# A nanobody against the LeuA allosteric domain

The target is a bacterial protein containing the allosteric (dimerisation) domain of 2-isopropylmalate synthase, LeuA. Its binding site spans several β-strands, which mix charged and nonpolar side chains, and a neighbouring helix.

Target sequence: MRAGEDYPAADDLHLVDYKVRVVNTQAETAAKVRVVIDWHDASSGAYFGSVGVSENIIDASWLALVDAVEYKLLKETENK

Starting binder, a 122-residue nanobody: QVQLQESGGGLVQAGDSLRLSCTTSGSISSFKSVGWFRQAPGEEREFGASINSYDDTNYADSVKGRFTISRDNAKNTVYLQMNSLKAEDTAVYYCAAANYFYSRDPDLYDYWGQGTQVTVSS

Modelled complex:
């Protein structure tokens, strides 16, 4: 499934910035990455960020996208 | 070196209003966002509100409708107007700044003030 088919709100989200930090844990050999993405929403003009955390950077990036879509949908509900 | 300084905290009664200020030593427009967190004794820091350089605002559900965040770039100051205060709003309020447009995660804020106490008596 592509994100646009299940999350049509994502079609308007444009990446502004992409940052990765290693999350320091008690077990240094079990490091995770935290992906933070800054978005521009072309439909509302809003600028916001989202976060994903995983051992796999691709998974963390996907989680950050899902987080952004959820934020956008909540924000649309608040503005009704 | 960037410094954040909160002011405006104090003791008020439930139902009262209070306005907090966060003044930066540098230009506030150099941050993507500035926010307010709060911490009650024995609890973790909790997101309250944020405003970014495009004036997009975000609020925790617990304060939405009662708190309003704003900024004045000329004064390098972010304000938190707190109305209809409740006992559960009692906390130390921290101003924080980040190079992200929005996050509720305190770990993403690199600059913090020392905090100002807000106490709401019933």
């Amino acid at each position: 499934m592509r994100a646009g088919e299940d999350y049509p709100a994502a079609d308007d989200l444009h990446l502004v910035d992409y940052k990765v930090r290693v999350v320091n844990t008690q077990a240094e050999t079990a490091a995770k990455v935290r992906v933070v993405i800054d978005w521009h929403d072309a439909s509302s003009g809003a600028y916001f960020g989202s976060v994903g955390v995983s051992e796999n950077i691709i998974d963390a990036s996907w989680l950050a996208l899902v987080d952004a879509v959820e934020y956008k949908l909540l924000k649309e509900t608040e503005n009704k | 070196q960037v410094q954040l300084q909160e002011s405006g905290g104090g003791l008020v009664q439930a139902g009262d209003s209070l306005r907090l200020s966060c003044t930066t030593s540098g230009s506030i427009s150099s941050f993507k966002s500035v926010g307010w967190f709060r911490q009650a004794p024995g609890e973790e820091r909790e997101f309250g509100a944020s405003i970014n350089s495009y004036d997009d605002t975000n609020y925790a559900d617990s304060v939405k409708g009662r708190f309003t965040i704003s900024r004045d770039n000329a004064k390098n100051t972010v304000y938190l107007q707190m109305n209809s205060l409740k006992a559960e709003d009692t906390a130390v309020y921290y101003c924080a700044a980040a190079n992200y447009f929005y996050s509720r995660d305190p770990d993403l804020y690199d600059y913090w003030g020392q905090g100002t106490q807000v106490t709401v008596s019933s």

Numbering runs sequentially along each chain and follows no antibody scheme. All structures and outcomes here come from computer prediction, not from an assay. Each design modifies the current lead, the best binder so far, beginning with the starting nanobody.

## CDR2 and CDR3 across the helix and strands

Problem 1. Explain what N58D, in CDR2, does to predicted binding.

Solution. It enhances predicted binding and becomes the current lead. Binder N58 hydrogen-bonds to target Y71 and K75; D58 loses those bonds but still rests against Y71. Binder Y102 also shifts from target F48 and Y71 to G49, S50 and V51. A negative charge near the target lysine may explain the gain.

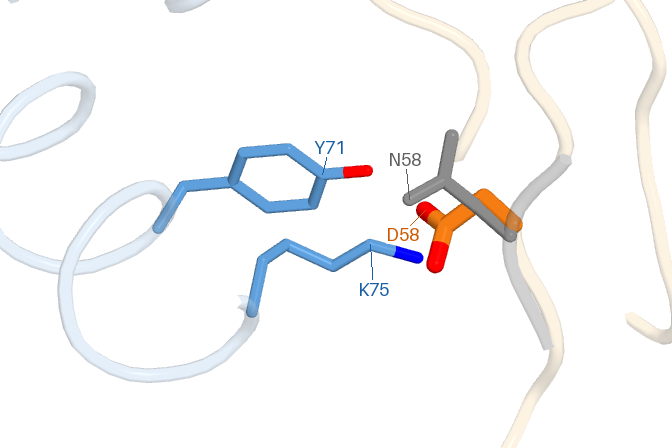
N58D beside target Y71 and K75, with the old side chain gray, the new one orange and target residues blue. Throughout, dashed lines are the polar contacts of just the one model drawn; a bond that most other predictions lack is treated as absent in the text.

Problem 2. Would Y100N, in CDR3, be expected to hurt how the binder sticks?

Solution. No, it is predicted to help, and it is carried forward. Binder Y100 touches target K19 and V36 and hydrogen-bonds to R21, whereas N100 keeps only V36. However, binder F101 gains a backbone hydrogen bond with target G49, and binder L108 meets target R34. The smaller residue may let the loop settle better.

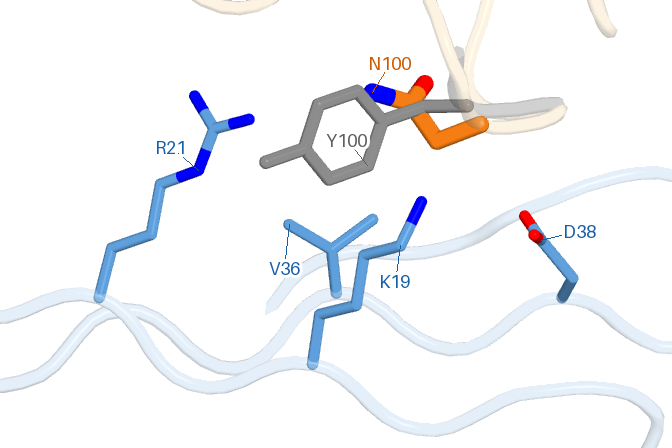
Y100N with target K19, R21, V36 and D38.

Problem 3. Could F101S, in CDR3, give a tighter predicted hold?

Solution. No, the predicted hold is far looser, so F101 stays. This binder residue lies against target D38, Y47 and F48, with its backbone bonded to D38 and G49. With serine, the binder cannot be placed reliably, probably because a small polar group cannot replace the ring's packing.

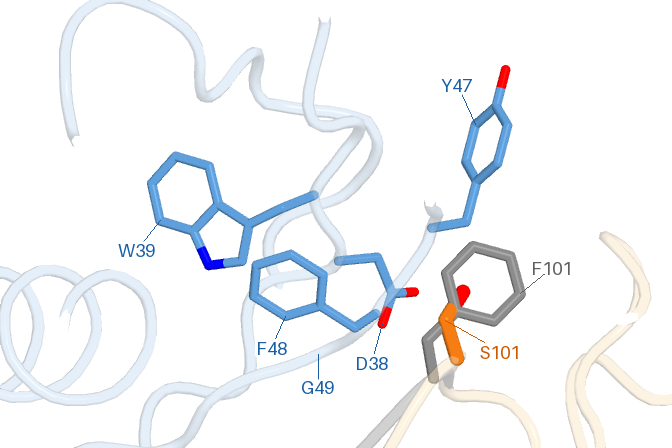
F101S laid onto the earlier pose, with target D38, W39, Y47, F48 and G49.

Problem 4. Would swapping the current lead for the D58N variant improve predicted binding?

Solution. No, it is a predicted setback, and D58 stays. In the current lead, binder D58 forms a salt bridge with target K75. Asparagine offers hydrogen bonds to target Y71 and K75 instead, and binder F101 loses its bond to target G49. The charge pair appears to be worth more.

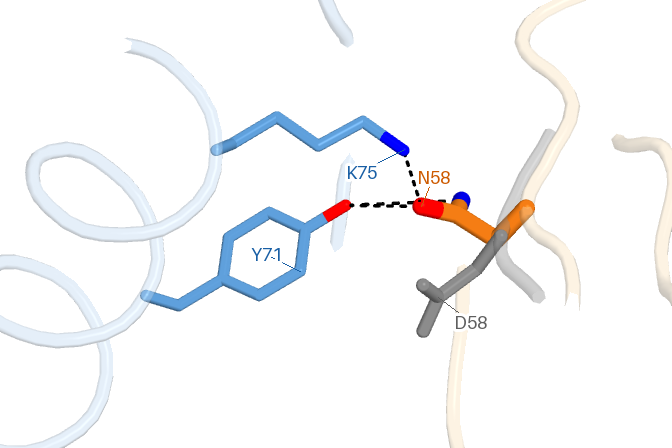
D58N with target Y71 and K75.

## The CDR3 aromatics and the flanking contacts

Problem 5. Explain what N99L+F101Y+Y102N, all in CDR3, does to modelled binding.

Solution. It greatly impairs modelled binding and is dropped. In the current lead, binder N99 bonds through its backbone to target K19, binder F101 meets target Y47 and F48, and binder Y102 covers target G49 to V51. The variant yields no dependable complex, and this design alone cannot assign blame.

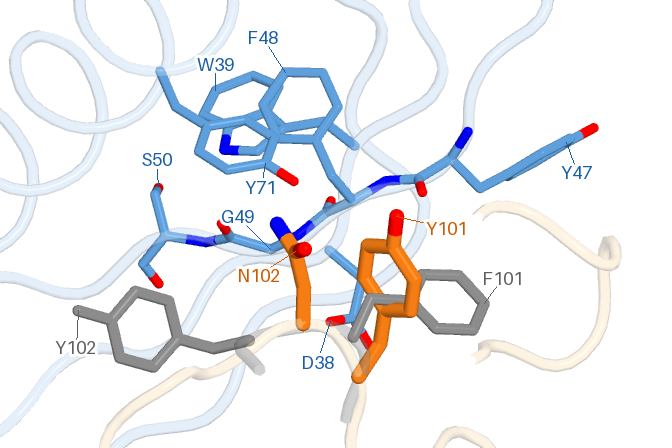
F101Y+Y102N laid onto the earlier pose, with target residues including D38, Y47, F48, S50 and Y71.

Problem 6. Would F101Y alone be expected to hurt how the binder sticks?

Solution. Yes, it is predicted to hurt badly, so the current lead stands. One added hydroxyl leaves the binder's placement uncertain, which could suffice to explain the previous design. The space by target D38, Y47 and F48 may be too snug for it, or may bury it without a partner.

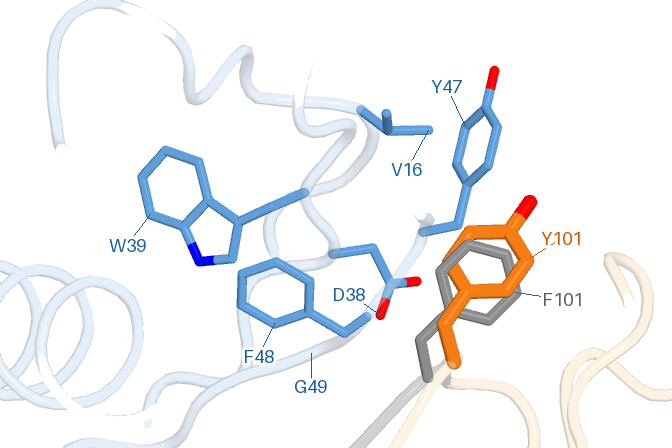
F101Y with target V16, D38, W39, Y47, F48 and G49.

Problem 7. Could D58K give a tighter predicted hold?

Solution. No, a far looser hold is predicted, and the lysine is rejected. No trustworthy arrangement emerges. Lysine presumably turns the attraction to target K75 into repulsion, which fits the order at binder position 58: negative, then neutral, then positive.

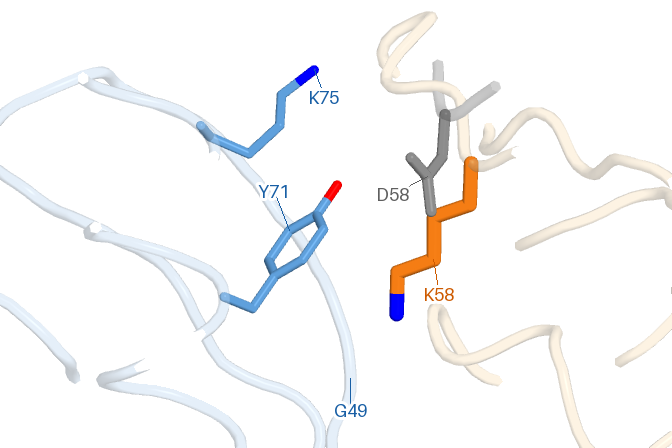
D58K with target G49, Y71 and K75.

Problem 8. Would moving to D56G+Y102L+D107E improve predicted binding?

Solution. No, it is a predicted setback and is not kept. In CDR2, glycine gives up binder D56's packing against target A46 and Y47 and its hydrogen bond to the Y47 backbone. In CDR3, L102 adds contact with target V36, and E107 turns a glancing contact with target R34 into a salt bridge. The CDR2 loss may outweigh these gains, but the effects are not separated.

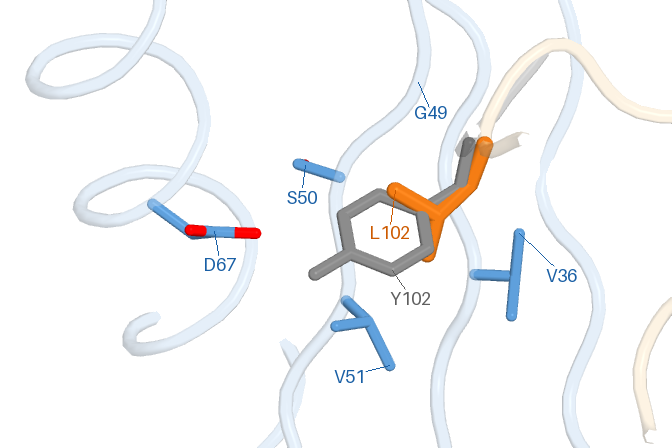
Y102L with target V36, G49, S50, V51 and D67.

Problem 9. Explain what Y54L+D56Y+L108E does to computed binding.

Solution. It severely impairs computed binding, leaving the current lead in place. Binder Y54 and D56, in CDR2, normally meet target Y47, while L108, in CDR3, leans on target R34 and V36. Both patches change together and no reliable complex results, so the cause remains open.

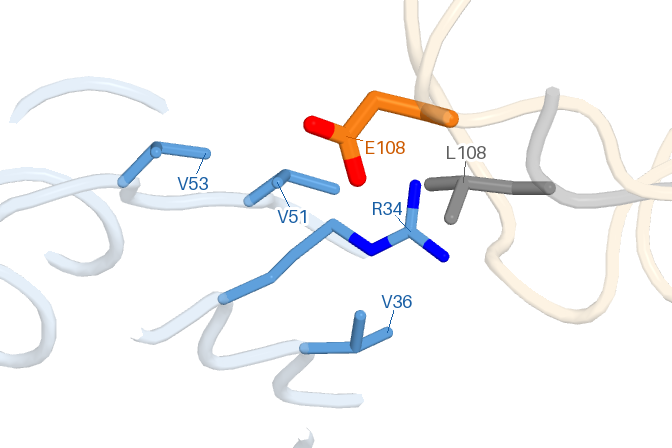
L108E with target R34, V36, V51 and V53.

## Around CDR3 positions 99 to 102

Problem 10. Would F101I be expected to hurt how the binder sticks?

Solution. Yes, it is predicted to hurt greatly, and F101 is retained. Isoleucine is nonpolar, yet the binder finds no convincing position. Together with serine and tyrosine, this suggests that the site by target Y47 and F48 prefers a flat ring without a hydroxyl.

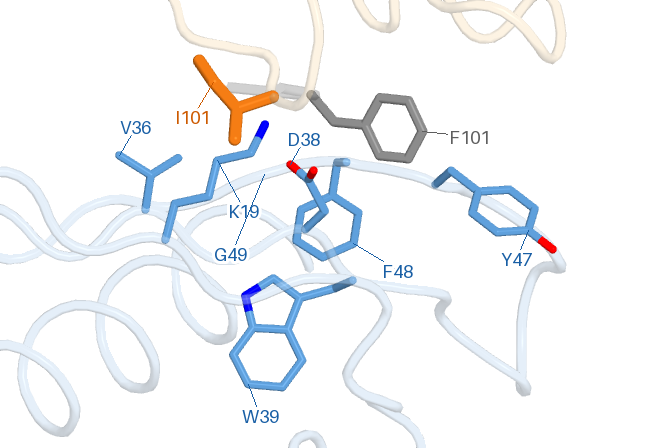
F101I laid onto the earlier pose, with target residues including V36, D38, Y47 and F48.

Problem 11. Could N99S give a tighter predicted hold?

Solution. No, the predicted hold loosens, so N99 stays. Serine keeps the backbone hydrogen bond to target K19 and adds another bond to it, while binder D105 gains a salt bridge with target R34. Binder F101, however, loses its backbone bond with target G49, which may matter more.

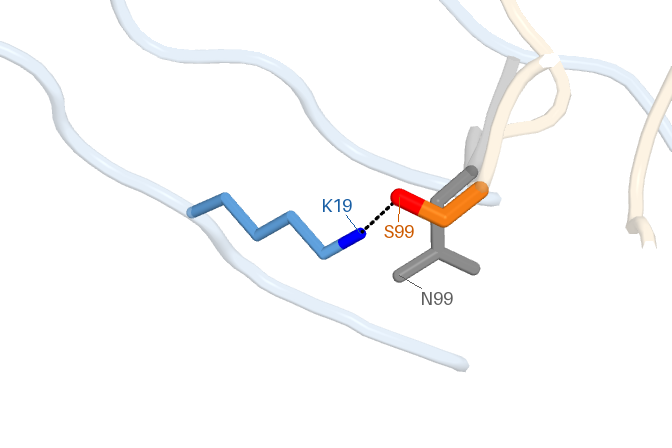
N99S with target K19.

Problem 12. Would replacing the current lead with Y54F+D58K+N100F improve predicted binding?

Solution. No, it is a large predicted setback and is discarded. The original binder residues touch target Y47, the helix and V36, respectively; the variant's contacts cannot be trusted. D58K alone is already very damaging, so little can be concluded about either phenylalanine.

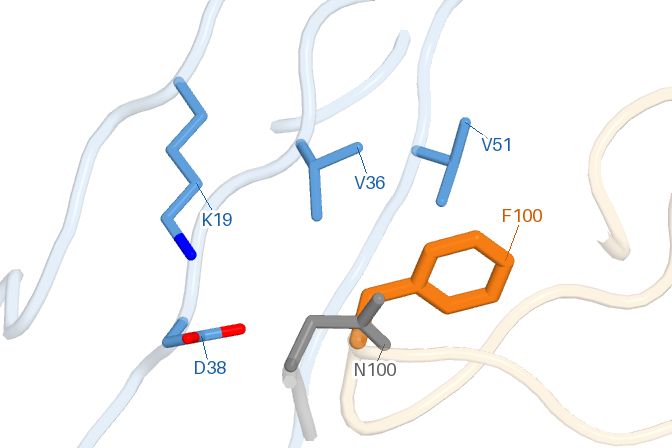
N100F with target K19, V36, D38 and V51.

Problem 13. Explain what Y102I does to predicted binding.

Solution. It enhances predicted binding and joins the current lead. Binder Y102 spans target G49, S50 and V51, whereas I102 touches only S50, and binder D58 now lies near the like charge of target E78. These contacts do not explain the gain.

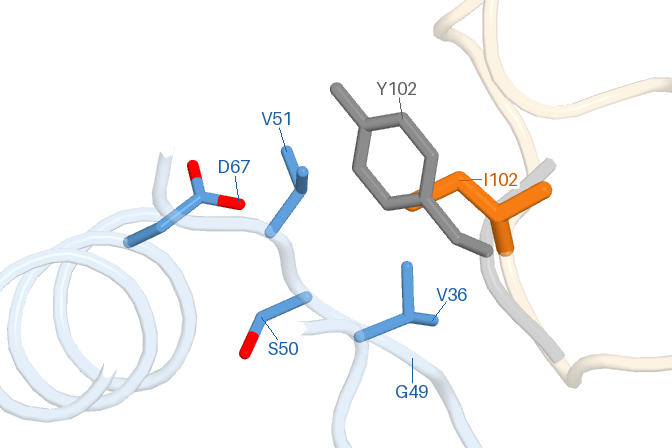
Y102I with target V36, G49, S50, V51 and D67.

## Along the target strand from G45 to V51

Problem 14. Would D56F, in CDR2, be expected to hurt how the binder sticks?

Solution. Yes, it is predicted to hurt, and the current lead is unchanged. The ring keeps contact with target A46 and adds G45, but cannot make aspartate's hydrogen bond to the target Y47 backbone. Here the added packing seems not to repay that loss.

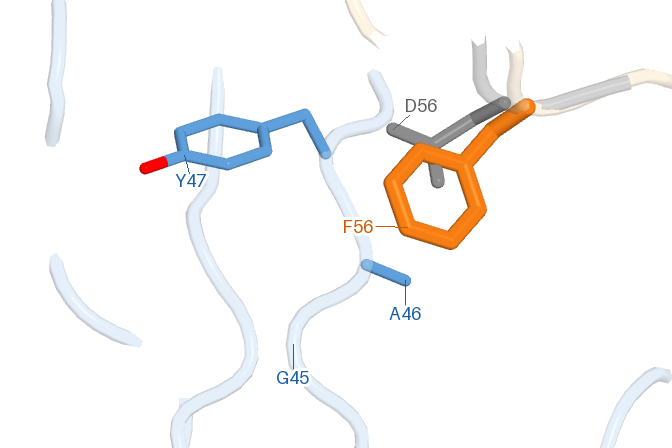
D56F with target G45, A46 and Y47.

Problem 15. Could D56F+I102D+D107I give a tighter predicted hold?

Solution. Yes, the predicted hold tightens, and all three enter the current lead. Binder F56 now reaches target Y47 as well as G45 and A46. Binder D102 gives up packing against target S50 and takes over from F101 in backbone bonding with target G49. Binder I107 rests on target V51 and bonds through its backbone to R34, which the aspartate only grazes. Binder N100 also gains a hydrogen bond to target D38. Since D56F alone is unfavorable, the gain seems to need one or both CDR3 substitutions, perhaps through a reseated loop.

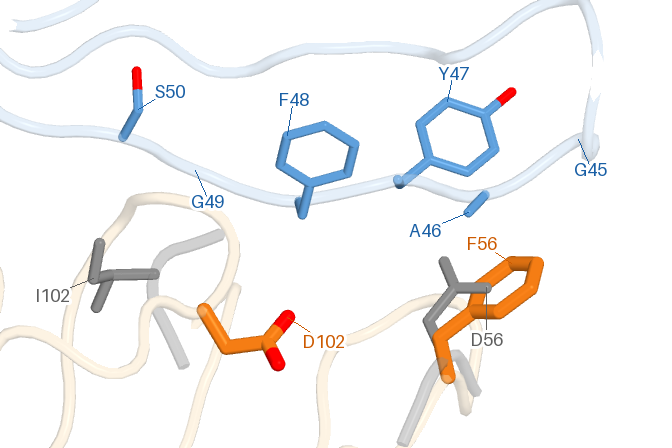
D56F+I102D with target G45, A46, Y47, F48, G49 and S50.

Problem 16. Would swapping the current lead for the D105Y variant improve predicted binding?

Solution. No, it is a large predicted setback, and D105 stays in CDR3. Either side chain touches target V51, but with tyrosine, binder N100 loses its contacts with target D38 and binder K32 nears the positive target K19. Binder F101 regains its bond with target G49, so that bond is no guarantee. The bulkier, uncharged ring may displace the loop.

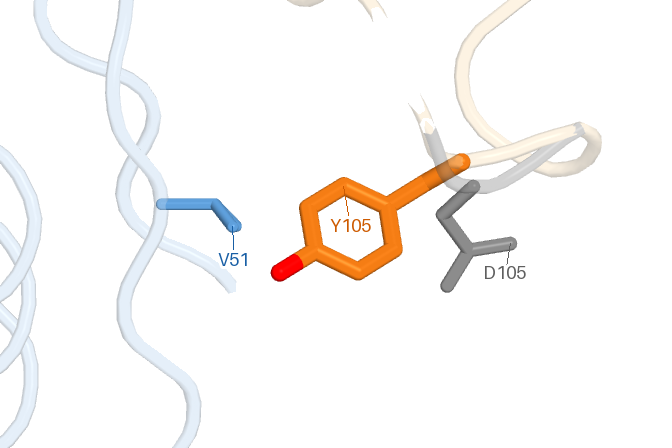
D105Y beside target V51, with the old binder laid onto the new pose.

## The whole interface

The best design is that of Problem 15. Relative to the start it carries D56F+N58D+Y100N+Y102D+D107I, and it is predicted to bind far better, with a confidently modelled interface.

Final sequence: QVQLQESGGGLVQAGDSLRLSCTTSGSISSFKSVGWFRQAPGEEREFGASINSYDFTDYADSVKGRFTISRDNAKNTVYLQMNSLKAEDTAVYYCAAANNFDSRDPILYDYWGQGTQVTVSS

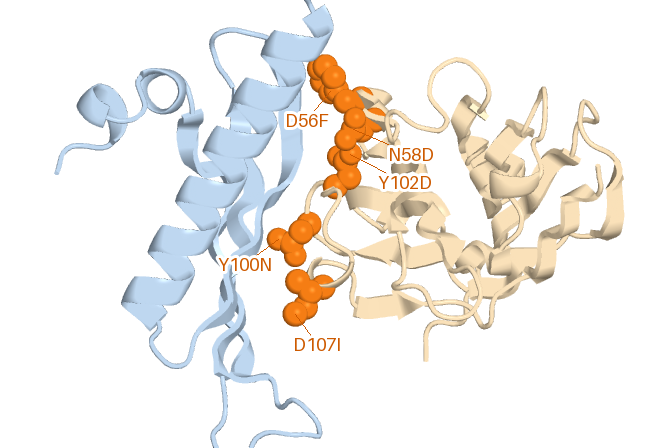
The final complex, with the target pale blue, the binder pale orange and side chains that differ from the start as orange spheres.

The predictions most clearly favor phenylalanine at binder position 101, against target V16, D38, Y47 and F48, and aspartate at binder position 58, facing target K75. In CDR3 they prefer asparagine to tyrosine at 100 and to serine at 99, and aspartate to tyrosine at 105. Binder F56, D102 and I107 are supported only as a set.

Around this core, binder Y54 rests on target Y47 and binder L108 on target V36 and V51. Salt bridges join binder K32 to target D17 and D38, binder K64 to target E78, and binder D110 to target R21 and R34. None of these binder positions is tested alone.

The predictions argue against serine, isoleucine or tyrosine at binder position 101, lysine at 58, tyrosine at 105, and giving up the hydrogen bond at 56 without compensating changes.